# Fitting a nanobody to a DUF1292 domain

How does a binder grip a surface that is greasy and charged at once? Nonpolar side chains are best covered by other nonpolar groups, while charges and backbone groups need new partners when water is pushed away. The target here, a DUF1292 domain-containing protein from Bacteroidia, presents both demands: aromatic residues lie near glutamates on its strands, with loops and a helix alongside.

The target sequence: MEEHTDYKEFERPDGKMVRVVFELYRYEILFYYFEFKHDANSNWQSLSNKDDNGFFSYKVIDRHGNEKVESVLFPTNEELSEALEEINKRYNIISM

The starting nanobody: EVQLVESGGGLVQAGGSLRLSCVASGIDISNDQMAWYRQPPGNERDWVATIRKDRTRYADSVKGRFTVSRDNAKNTLYLQMNSLEPEDTATYYCWDFGNFIWGQGTLVTVSS

Predicted structure:
């Protein structure tokens, strides 16, 4: 038995990244969740508190030490569907 | 109109039980990954449990005491909460991963 993770990344126009992370076991997706990255030098972080418009708001510290509020758009329904389809094909997963 | 509506919250003594419901309307949640979250007073929302198909996963703090389930015929997600502790006090929300929507929440207060 092998537990495995994989993902599908999507770039936002401002350079932020989002991804769908898949937890896999024996040709099945067990669970999936969403993460984002503020920029190329940032670590991936959880996306869990979506607002009514589909955005996650978070704080960063600017170069002057001041807090700044940023936001990132969650994976859309189309992006989620694309990610699921790609993972299903990659791992020969027949049912969803 | 698409919405999730939680119910079943209330005041309960420590050691007691509650069953929360999350009824979906305007969408079919049968094939969606669904979750329960909770927001303790003055804190951020914390993950509680996730269900996808017949698979469930729980936060360590609730494992063995809480059970997530669903009834697809009623388009409803459930959270059975047993052996409740004061630290379980929170507003409980359901979340639909497929549609990216929250319910409005139901308050659970556990008194010692």
């Amino acid at each position: 038995m092998e537990e495995h993770t994989d993902y599908k990344e999507f770039e936002r126009p401002d350079g932020k990244m989002v991804r769908v992370v898949f937890e896999l076991y024996r040709y099945e997706i067990l669970f999936y969740y969403f993460e984002f990255k503020h920029d190329a030098n940032s670590n991936w972080q959880s996306l869990s508190n979506k607002d009514d418009n589909g955005f996650f708001s978070y704080k960063v510290i600017d170069r002057h030490g001041n807090e700044k509020v940023e936001s990132v758009l969650f994976p859309t329904n189309e992006e989620l569907s694309e990610a699921l389809e790609e993972i299903n094909k990659r791992y020969n997963i027949i049912s969803m | 109109e698409v919405q999730l509506v939680e119910s079943g919250g209330g005041l309960v003594q420590a050691g007691g039980s509650l069953r929360l419901s999350c009824v979906a309307s305007g969408i079919d949640i049968s094939n969606d990954q669904m979750a329960w979250y909770r927001q303790p007073p003055g804190n951020e929302r914390d993950w509680v449990a996730t269900i996808r198909k017949d698979r469930t996963r729980y936060a360590d703090s609730v494992k063995g005491r809480f059970t997530v389930s669903r009834d697809n015929a009623k388009n409803t997600l459930y959270l059975q909460m047993n052996s409740l502790e004061p630290e379980d006090t929170a507003t409980y929300y359901c979340w639909d991963f497929g549609n990216f929507i929250w319910g409005q929440g139901t308050l659970v207060t556990v008194s010692s």

Nothing here is measured in a lab: the structures are computed, and so is the effect of every mutation. Residues are numbered sequentially along each chain, with no antibody scheme. Each trial mutates the nanobody and is compared with the parent, the best design up to that point.

## R55S

The binder's Arg55, in CDR2, forms a salt bridge with target Glu28 and lies against Leu30 and Phe31. Can a small, polar serine stand in?

Predicted affinity is lower, and the model cannot place the variant with confidence. Serine probably lacks both the reach and the charge to engage Glu28.

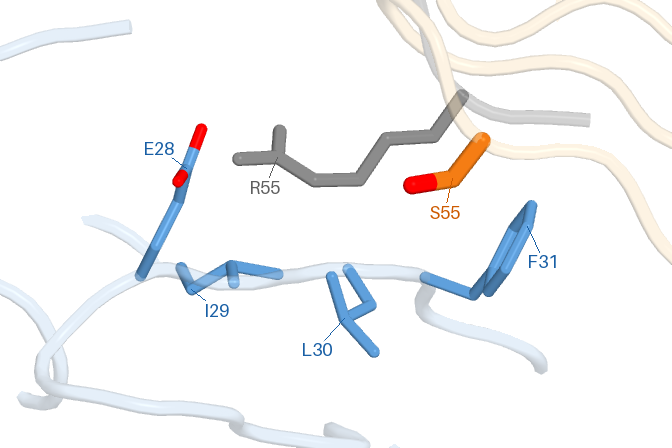
R55S near target Glu28, Ile29, Leu30 and Phe31, with the old side chain gray, the new one orange and target residues blue, as in every close-up. Only one of the repeated predictions is pictured each time, with dashes for its possible hydrogen bonds; the description keeps to bonds found in a majority of the models.

## F100G

In CDR3, the binder's Phe100 rests against target Phe34, Lys50, Phe74, Pro75, Thr76, Asn77 and Leu80, and its backbone hydrogen-bonds to that lysine. What happens when glycine removes the side chain?

The prediction hardly moves, and the parent stays. Gly100 only grazes target Lys50 and Asn77, so the contacts alone do not explain the tie. Perhaps the ring costs about as much in awkward fit as it earns in buried surface.

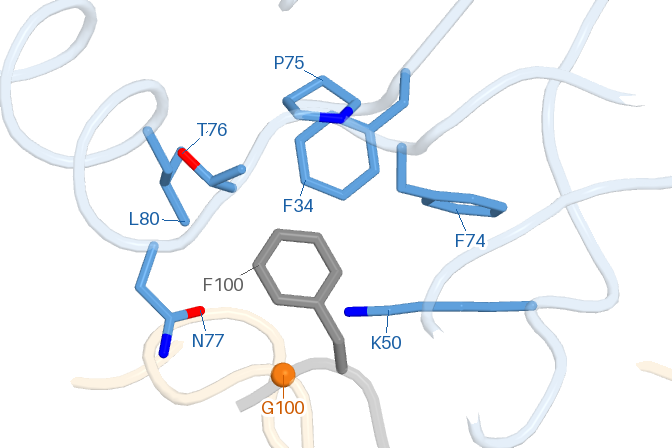
F100G among target Phe34, Lys50, Phe74, Pro75, Thr76, Asn77 and Leu80.

## R57L

The binder's Arg57, in CDR2, pairs with target Glu23 and leans on Phe31. Does leucine, nonpolar and uncharged, serve as well?

It comes out far behind in the prediction, with no dependable binding geometry. Leucine could in principle cover an aromatic ring, but it offers a carboxylate nothing, so the missing salt bridge is the likely cause.

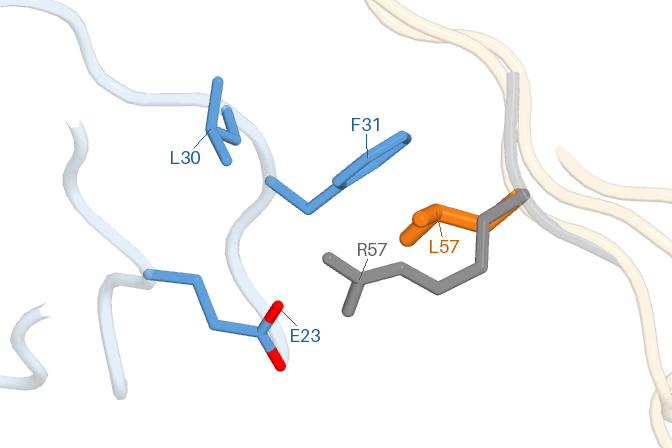
R57L laid onto the parent's pose, with target Glu23, Leu30 and Phe31.

## K53V

The binder's Lys53, also in CDR2, hydrogen-bonds to the backbone of target Met96, at the end of the chain. How does valine fare here?

Predicted affinity is much lower, and the complex is too uncertain to read. Valine's side chain cannot donate a hydrogen bond, and its branching may also disturb the loop. This trial cannot separate the two explanations.

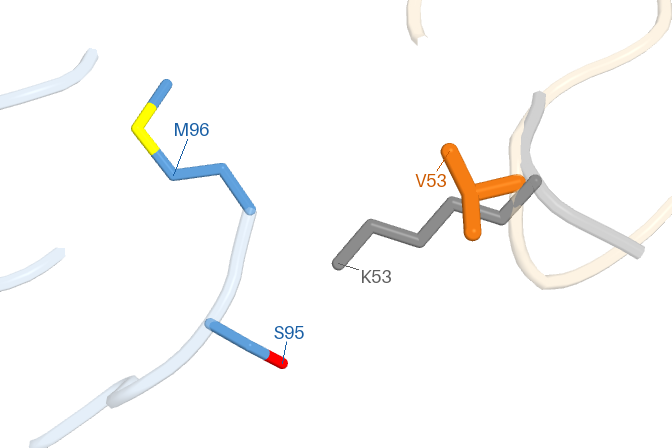
K53V laid onto the parent's pose, beside target Ser95 and Met96.

## F100M

The binder's Phe100 occupies the hollow lined by target Phe34, Leu80 and the stretch from Phe74 to Asn77. What does a slimmer, flexible methionine do there?

This variant comes out far ahead in the prediction and becomes the parent. Met100 keeps the packing on target Phe34, Pro75, Thr76, Asn77 and Leu80, and the backbone hydrogen bond to Lys50, but stops packing on Lys50 and Phe74. Over in CDR2, the binder's Arg55 gains a hydrogen bond to the backbone of target Leu30, while its Arg52 leaves target Tyr32. A pliable nonpolar chain may fill the hollow with less strain than a ring, letting the whole nanobody settle.

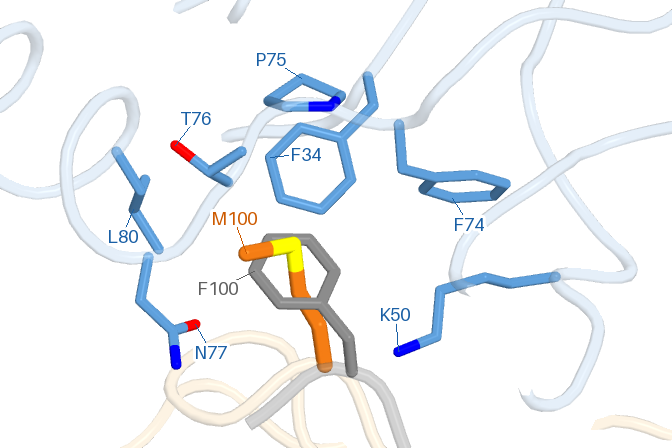
F100M among target Phe34, Lys50, Phe74, Pro75, Thr76, Asn77 and Leu80.

## R57N

In this parent, the binder's Arg57 still reaches target Glu23 and Phe31. Is asparagine, a neutral hydrogen-bond donor, enough?

Predicted affinity is far lower, and no trustworthy pose emerges. Asparagine is polar where leucine is greasy, yet both are shorter than arginine and uncharged. That points to length and positive charge as what Glu23 needs.

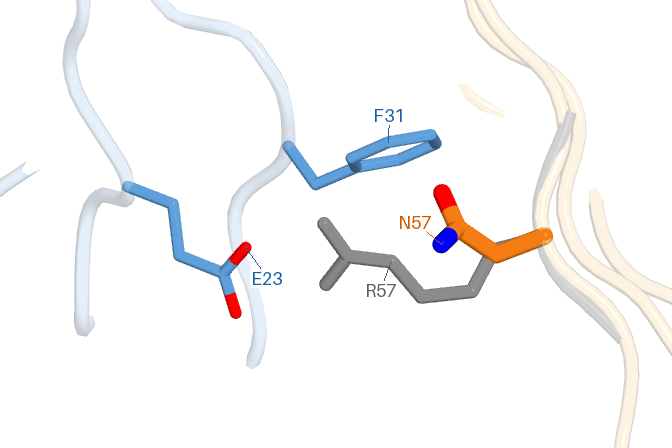
R57N laid onto the parent's pose, with target Glu23 and Phe31.

## R52G

The binder's Arg52, in CDR2, hydrogen-bonds to the backbone of target Ile29 and packs against Ile29 and Phe31. It has no salt bridge. Can glycine take its place?

The variant falls far behind in the prediction, and its placement is unreliable. Glycine presumably removes both the hydrogen-bond donor and the cover over the nonpolar patch, and it may loosen the loop too.

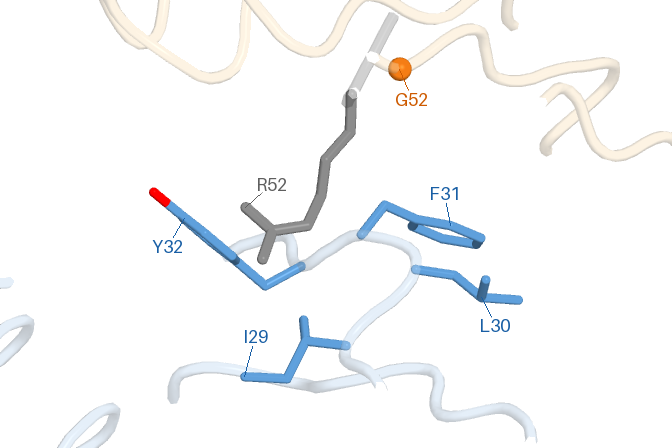
R52G near target Ile29, Leu30, Phe31 and Tyr32.

## R57L with Met100

The binder's Arg57, still paired with target Glu23 and touching Phe31, again becomes leucine. Does having Met100 in CDR3 change the answer?

Once more, predicted affinity is much lower and the model settles on no convincing complex. A better fit in CDR3 apparently cannot make up for losing this arginine.

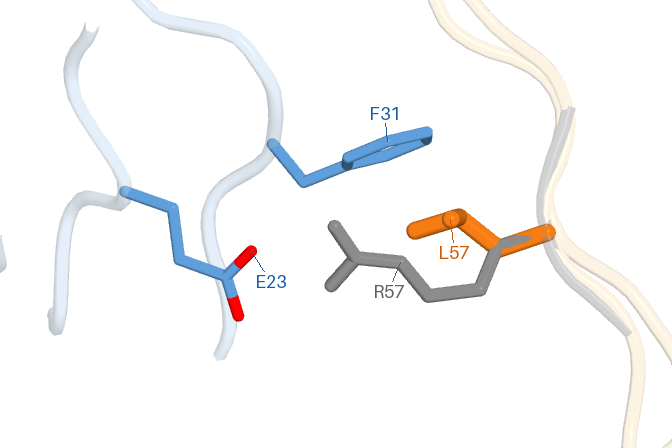
R57L laid onto the Met100 parent's pose, with target Glu23 and Phe31.

## T50K

The binder's Thr50, in CDR2, sits against target Phe31. With acidic target residues nearby, what does a lysine bring?

It comes out behind in the prediction. The lysine still touches Phe31, and the binder's Arg57 gains a salt bridge with target Glu3, but its Arg55 loses the hydrogen bonds to the backbone of target Ile29 and Leu30. A long cation probably crowds or repels the neighboring arginines, at a cost the added salt bridge does not repay.

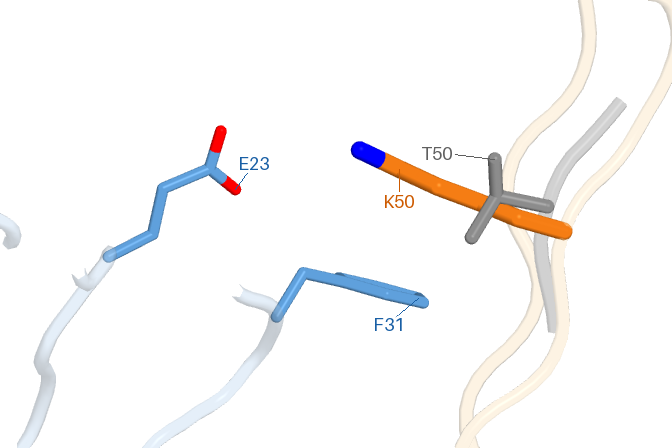
T50K near target Glu23 and Phe31.

## R52N

The binder's Arg52 both bonds to the backbone of target Ile29 and covers Ile29 and Phe31. Can asparagine's amide do that work?

Predicted affinity is far lower, with the pose left in doubt. Asparagine can donate a hydrogen bond, but it is likely too short to reach the strand, and it brings little nonpolar surface.

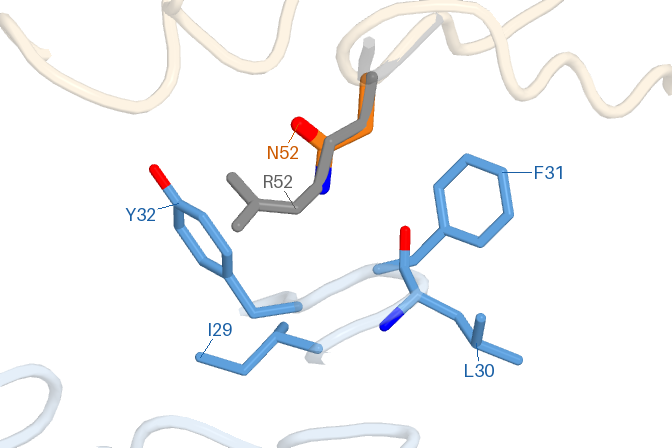
R52N laid onto the parent's pose, with target Ile29, Leu30, Phe31 and Tyr32.

## R52Y

Tyrosine now replaces the binder's Arg52, which lies on target Ile29 and Phe31 and bonds to the Ile29 backbone. How does a large aromatic compare?

This variant ends up behind in the prediction, though by less than glycine or asparagine. Tyr52 spreads across target Ile29, Leu30, Phe31 and Tyr32, and the binder's Met100 picks up contact with target Lys50, but the hydrogen bond to Ile29 is gone. Broad packing seems to replace only part of what arginine supplies.

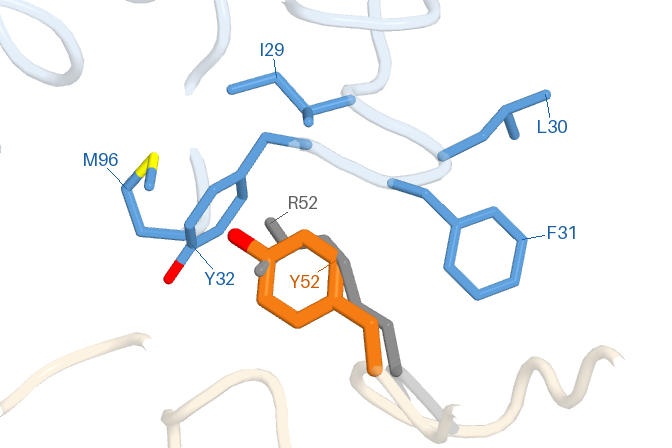
R52Y near target Ile29, Leu30, Phe31, Tyr32 and Met96.

## N99R

The binder's Asn99, in CDR3, only brushes target Asn77. Does a long, charged arginine alter anything?

Predicted affinity is essentially unchanged, and the parent is kept. Arg99 makes the same glancing contact. The side chain probably faces mostly water, where its chemistry matters little.

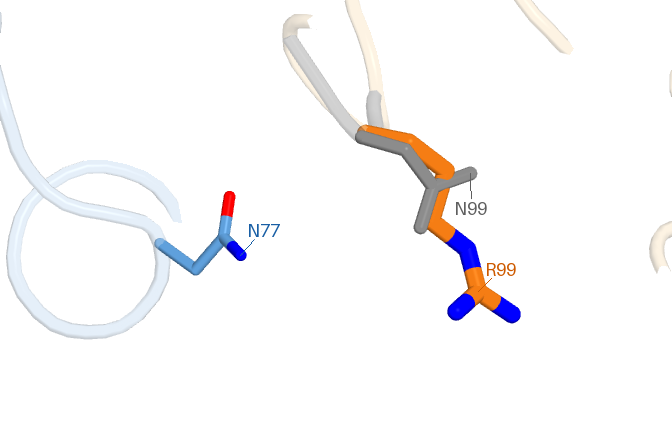
N99R beside target Asn77.

## M100N

The binder's Met100 nestles against target Phe34, Pro75, Thr76, Asn77 and Leu80, with its backbone bonded to Lys50. What if it becomes a polar asparagine?

The prediction puts it far behind. Asn100 keeps the backbone bond and adds a hydrogen bond to target Lys50, but gives up the packing. Elsewhere, the binder's Tyr37 touches target Ser48 and bonds to its backbone, the binder's Trp95 meets target Phe34, and the binder's Trp102 loses its bond to the backbone of target Lys50. The new contacts apparently cannot compensate for leaving a largely nonpolar hollow unfilled.

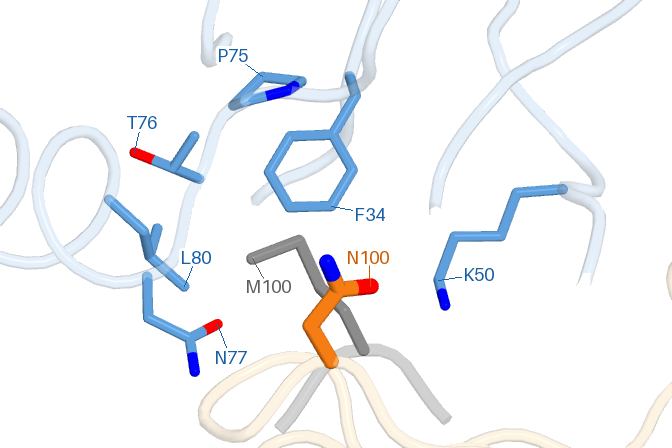
M100N among target Phe34, Lys50, Pro75, Thr76, Asn77 and Leu80.

## M100L

Leucine is about as large as the binder's Met100, but branched and less flexible. How does it suit the space that methionine fills between target Phe34, Pro75, Thr76, Asn77 and Leu80?

Predicted affinity is higher, and this variant becomes the parent. Leu100 retains the backbone bond to target Lys50 and all the packing except that on Pro75. No added contact explains the gain. Leucine may match the hollow more closely, or give up less freedom of motion on binding.

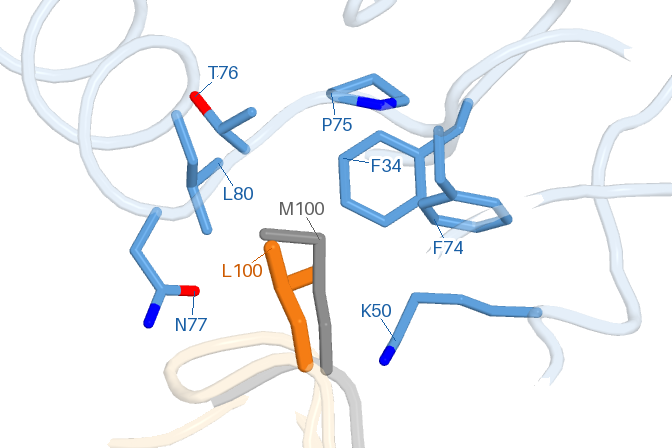
M100L among target Phe34, Lys50, Phe74, Pro75, Thr76, Asn77 and Leu80.

## R52D

In the Leu100 parent, the binder's Arg52 keeps its hold on target Ile29 and Phe31. What does reversing its charge with aspartate do?

Predicted affinity is much lower, and the model finds no credible arrangement. Aspartate is short and cannot donate a hydrogen bond to a backbone carbonyl. Target Glu28, nearby on the strand, may also repel it.

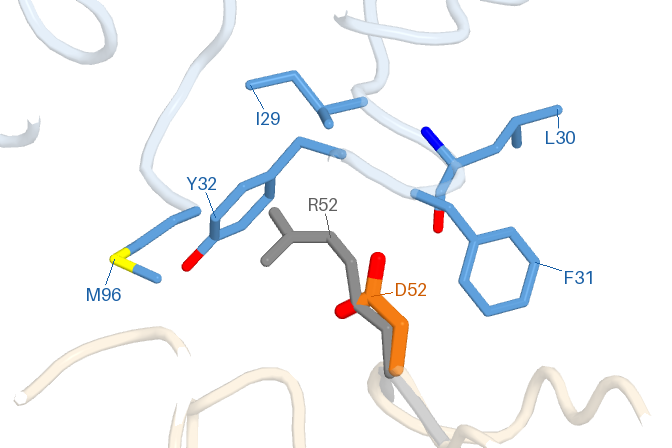
R52D laid onto the parent's pose, with target Ile29, Leu30, Phe31, Tyr32 and Met96.

## R55V

Here the binder's Arg55 pairs with target Glu28, bonds to the backbone of Ile29 and Leu30, and packs on Leu30 and Phe31. Would a compact, nonpolar valine do?

It trails far behind in the prediction. Val55 retains only the contact with Phe31. As with serine, the likely trouble is a short, neutral side chain that can serve neither the glutamate nor the strand's backbone from this distance.

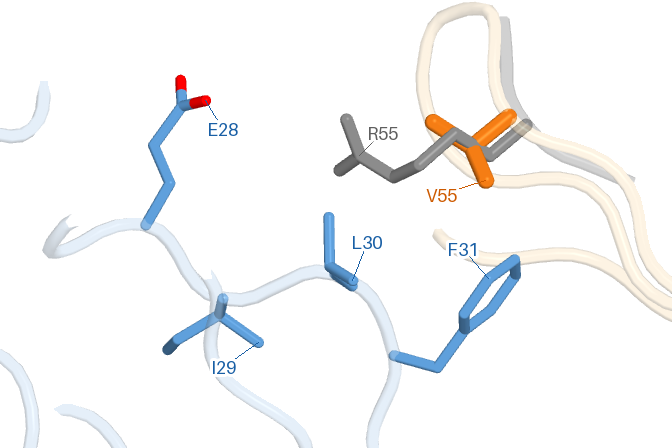
R55V near target Glu28, Ile29, Leu30 and Phe31.

## T56P

The binder's Thr56 lies between Arg55 and Arg57 and scarcely reaches target Phe31. What follows from putting a rigid proline there?

The two designs are about level in the prediction, so the parent stands. Pro56 also just skims Phe31, and the binder's Arg55 loses its hydrogen bond to the backbone of target Ile29. That bond, taken alone, appears to be dispensable.

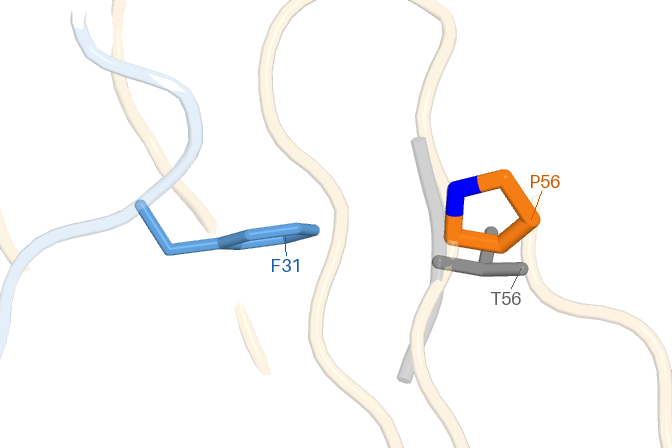
T56P beside target Phe31.

## G98Y

The binder's Gly98, in CDR3, makes only faint contact with target Tyr32 and Leu80. What does a tyrosine make of that space?

Predicted affinity is lower. Tyr98 packs on target Leu80 and its backbone hydrogen-bonds to Asn77, but the binder's Leu100 loses its own contact with Leu80. The ring seems to compete with a well-placed neighbor, and the loop may also miss glycine's flexibility.

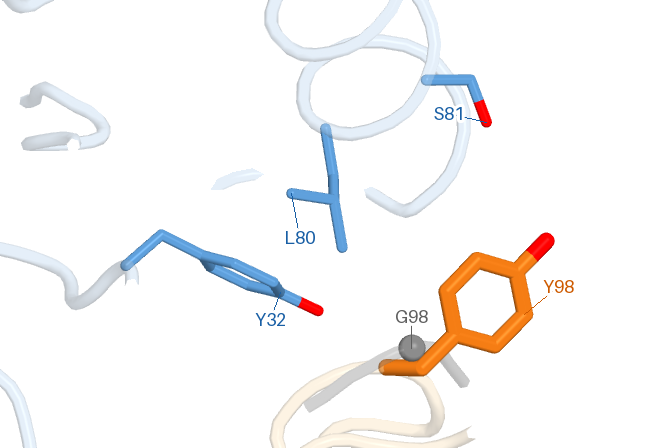
G98Y near target Tyr32, Leu80 and Ser81.

## R52L

The binder's Arg52 packs on target Ile29 and Phe31 while bonding to the Ile29 backbone. How does leucine, with its purely nonpolar side chain, fare here?

The variant comes out far behind in the prediction. Leu52 touches both residues but makes no hydrogen bond. Packing alone seems insufficient, and tyrosine's milder loss may reflect the wider area it covers.

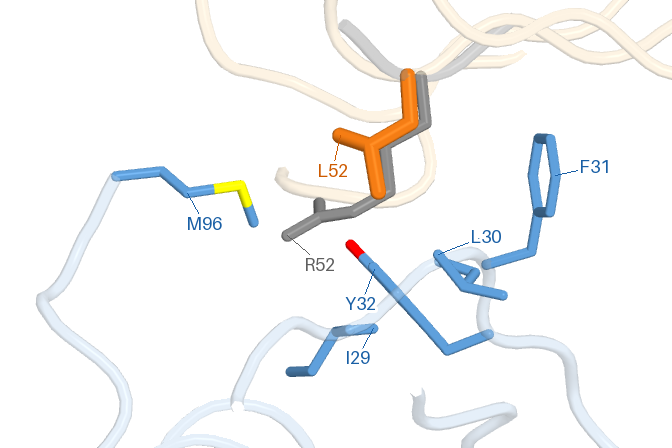
R52L near target Ile29, Leu30, Phe31, Tyr32 and Met96.

## The resulting design

The best design is the Leu100 variant, reached through F100M and then M100L. It differs from the start only by F100L, comes out far ahead of it in the prediction, and has a confidently modelled interface.

Its sequence: EVQLVESGGGLVQAGGSLRLSCVASGIDISNDQMAWYRQPPGNERDWVATIRKDRTRYADSVKGRFTVSRDNAKNTLYLQMNSLEPEDTATYYCWDFGNLIWGQGTLVTVSS

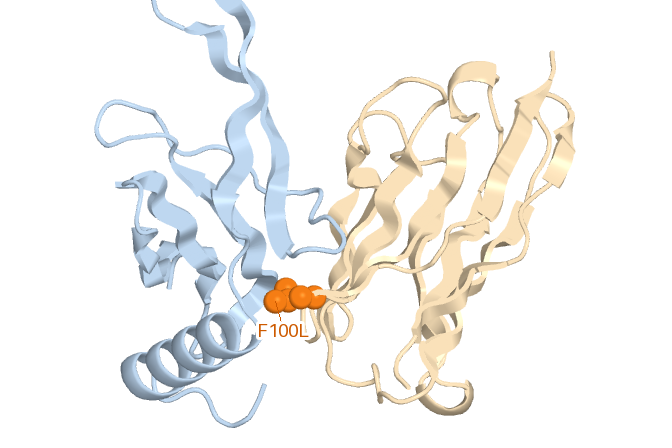
The whole final complex, with the target pale blue, the binder pale orange and the side chain that differs from the start as orange spheres.

## What this target wants from a binder

Along the target's strands, the predictions favor long, positively charged side chains that can also lie across Phe31. The binder's Arg57 pairs with target Glu23, its Arg55 pairs with Glu28 and bonds to the adjoining backbone, and its Arg52 bonds to the backbone of Ile29. Every replacement tried at these positions lowers predicted affinity. Lysine is also favored over valine at binder position 53, although its starting bond to target Met96 is absent from the final model, leaving the reason open.

In the hollow between target Phe34 and Leu80, the predictions favor a medium-sized aliphatic side chain at binder position 100: leucine first, then methionine. Phenylalanine does about as well as glycine, and asparagine falls far short of methionine.

The binder's Gln33 and Phe97 contact the target's aromatic strand, and its Trp95 and Trp102 engage target Lys50, but none of these is mutated, so their importance is untested. Binder positions 56 and 99 each tolerate the one substitution tried.

The predictions argue against shortening or neutralizing the CDR2 arginines, crowding them with a lysine at binder position 50, and placing a bulky ring at binder position 98. On this surface they reward a side chain that fits and serves its polar partners over one that merely touches more.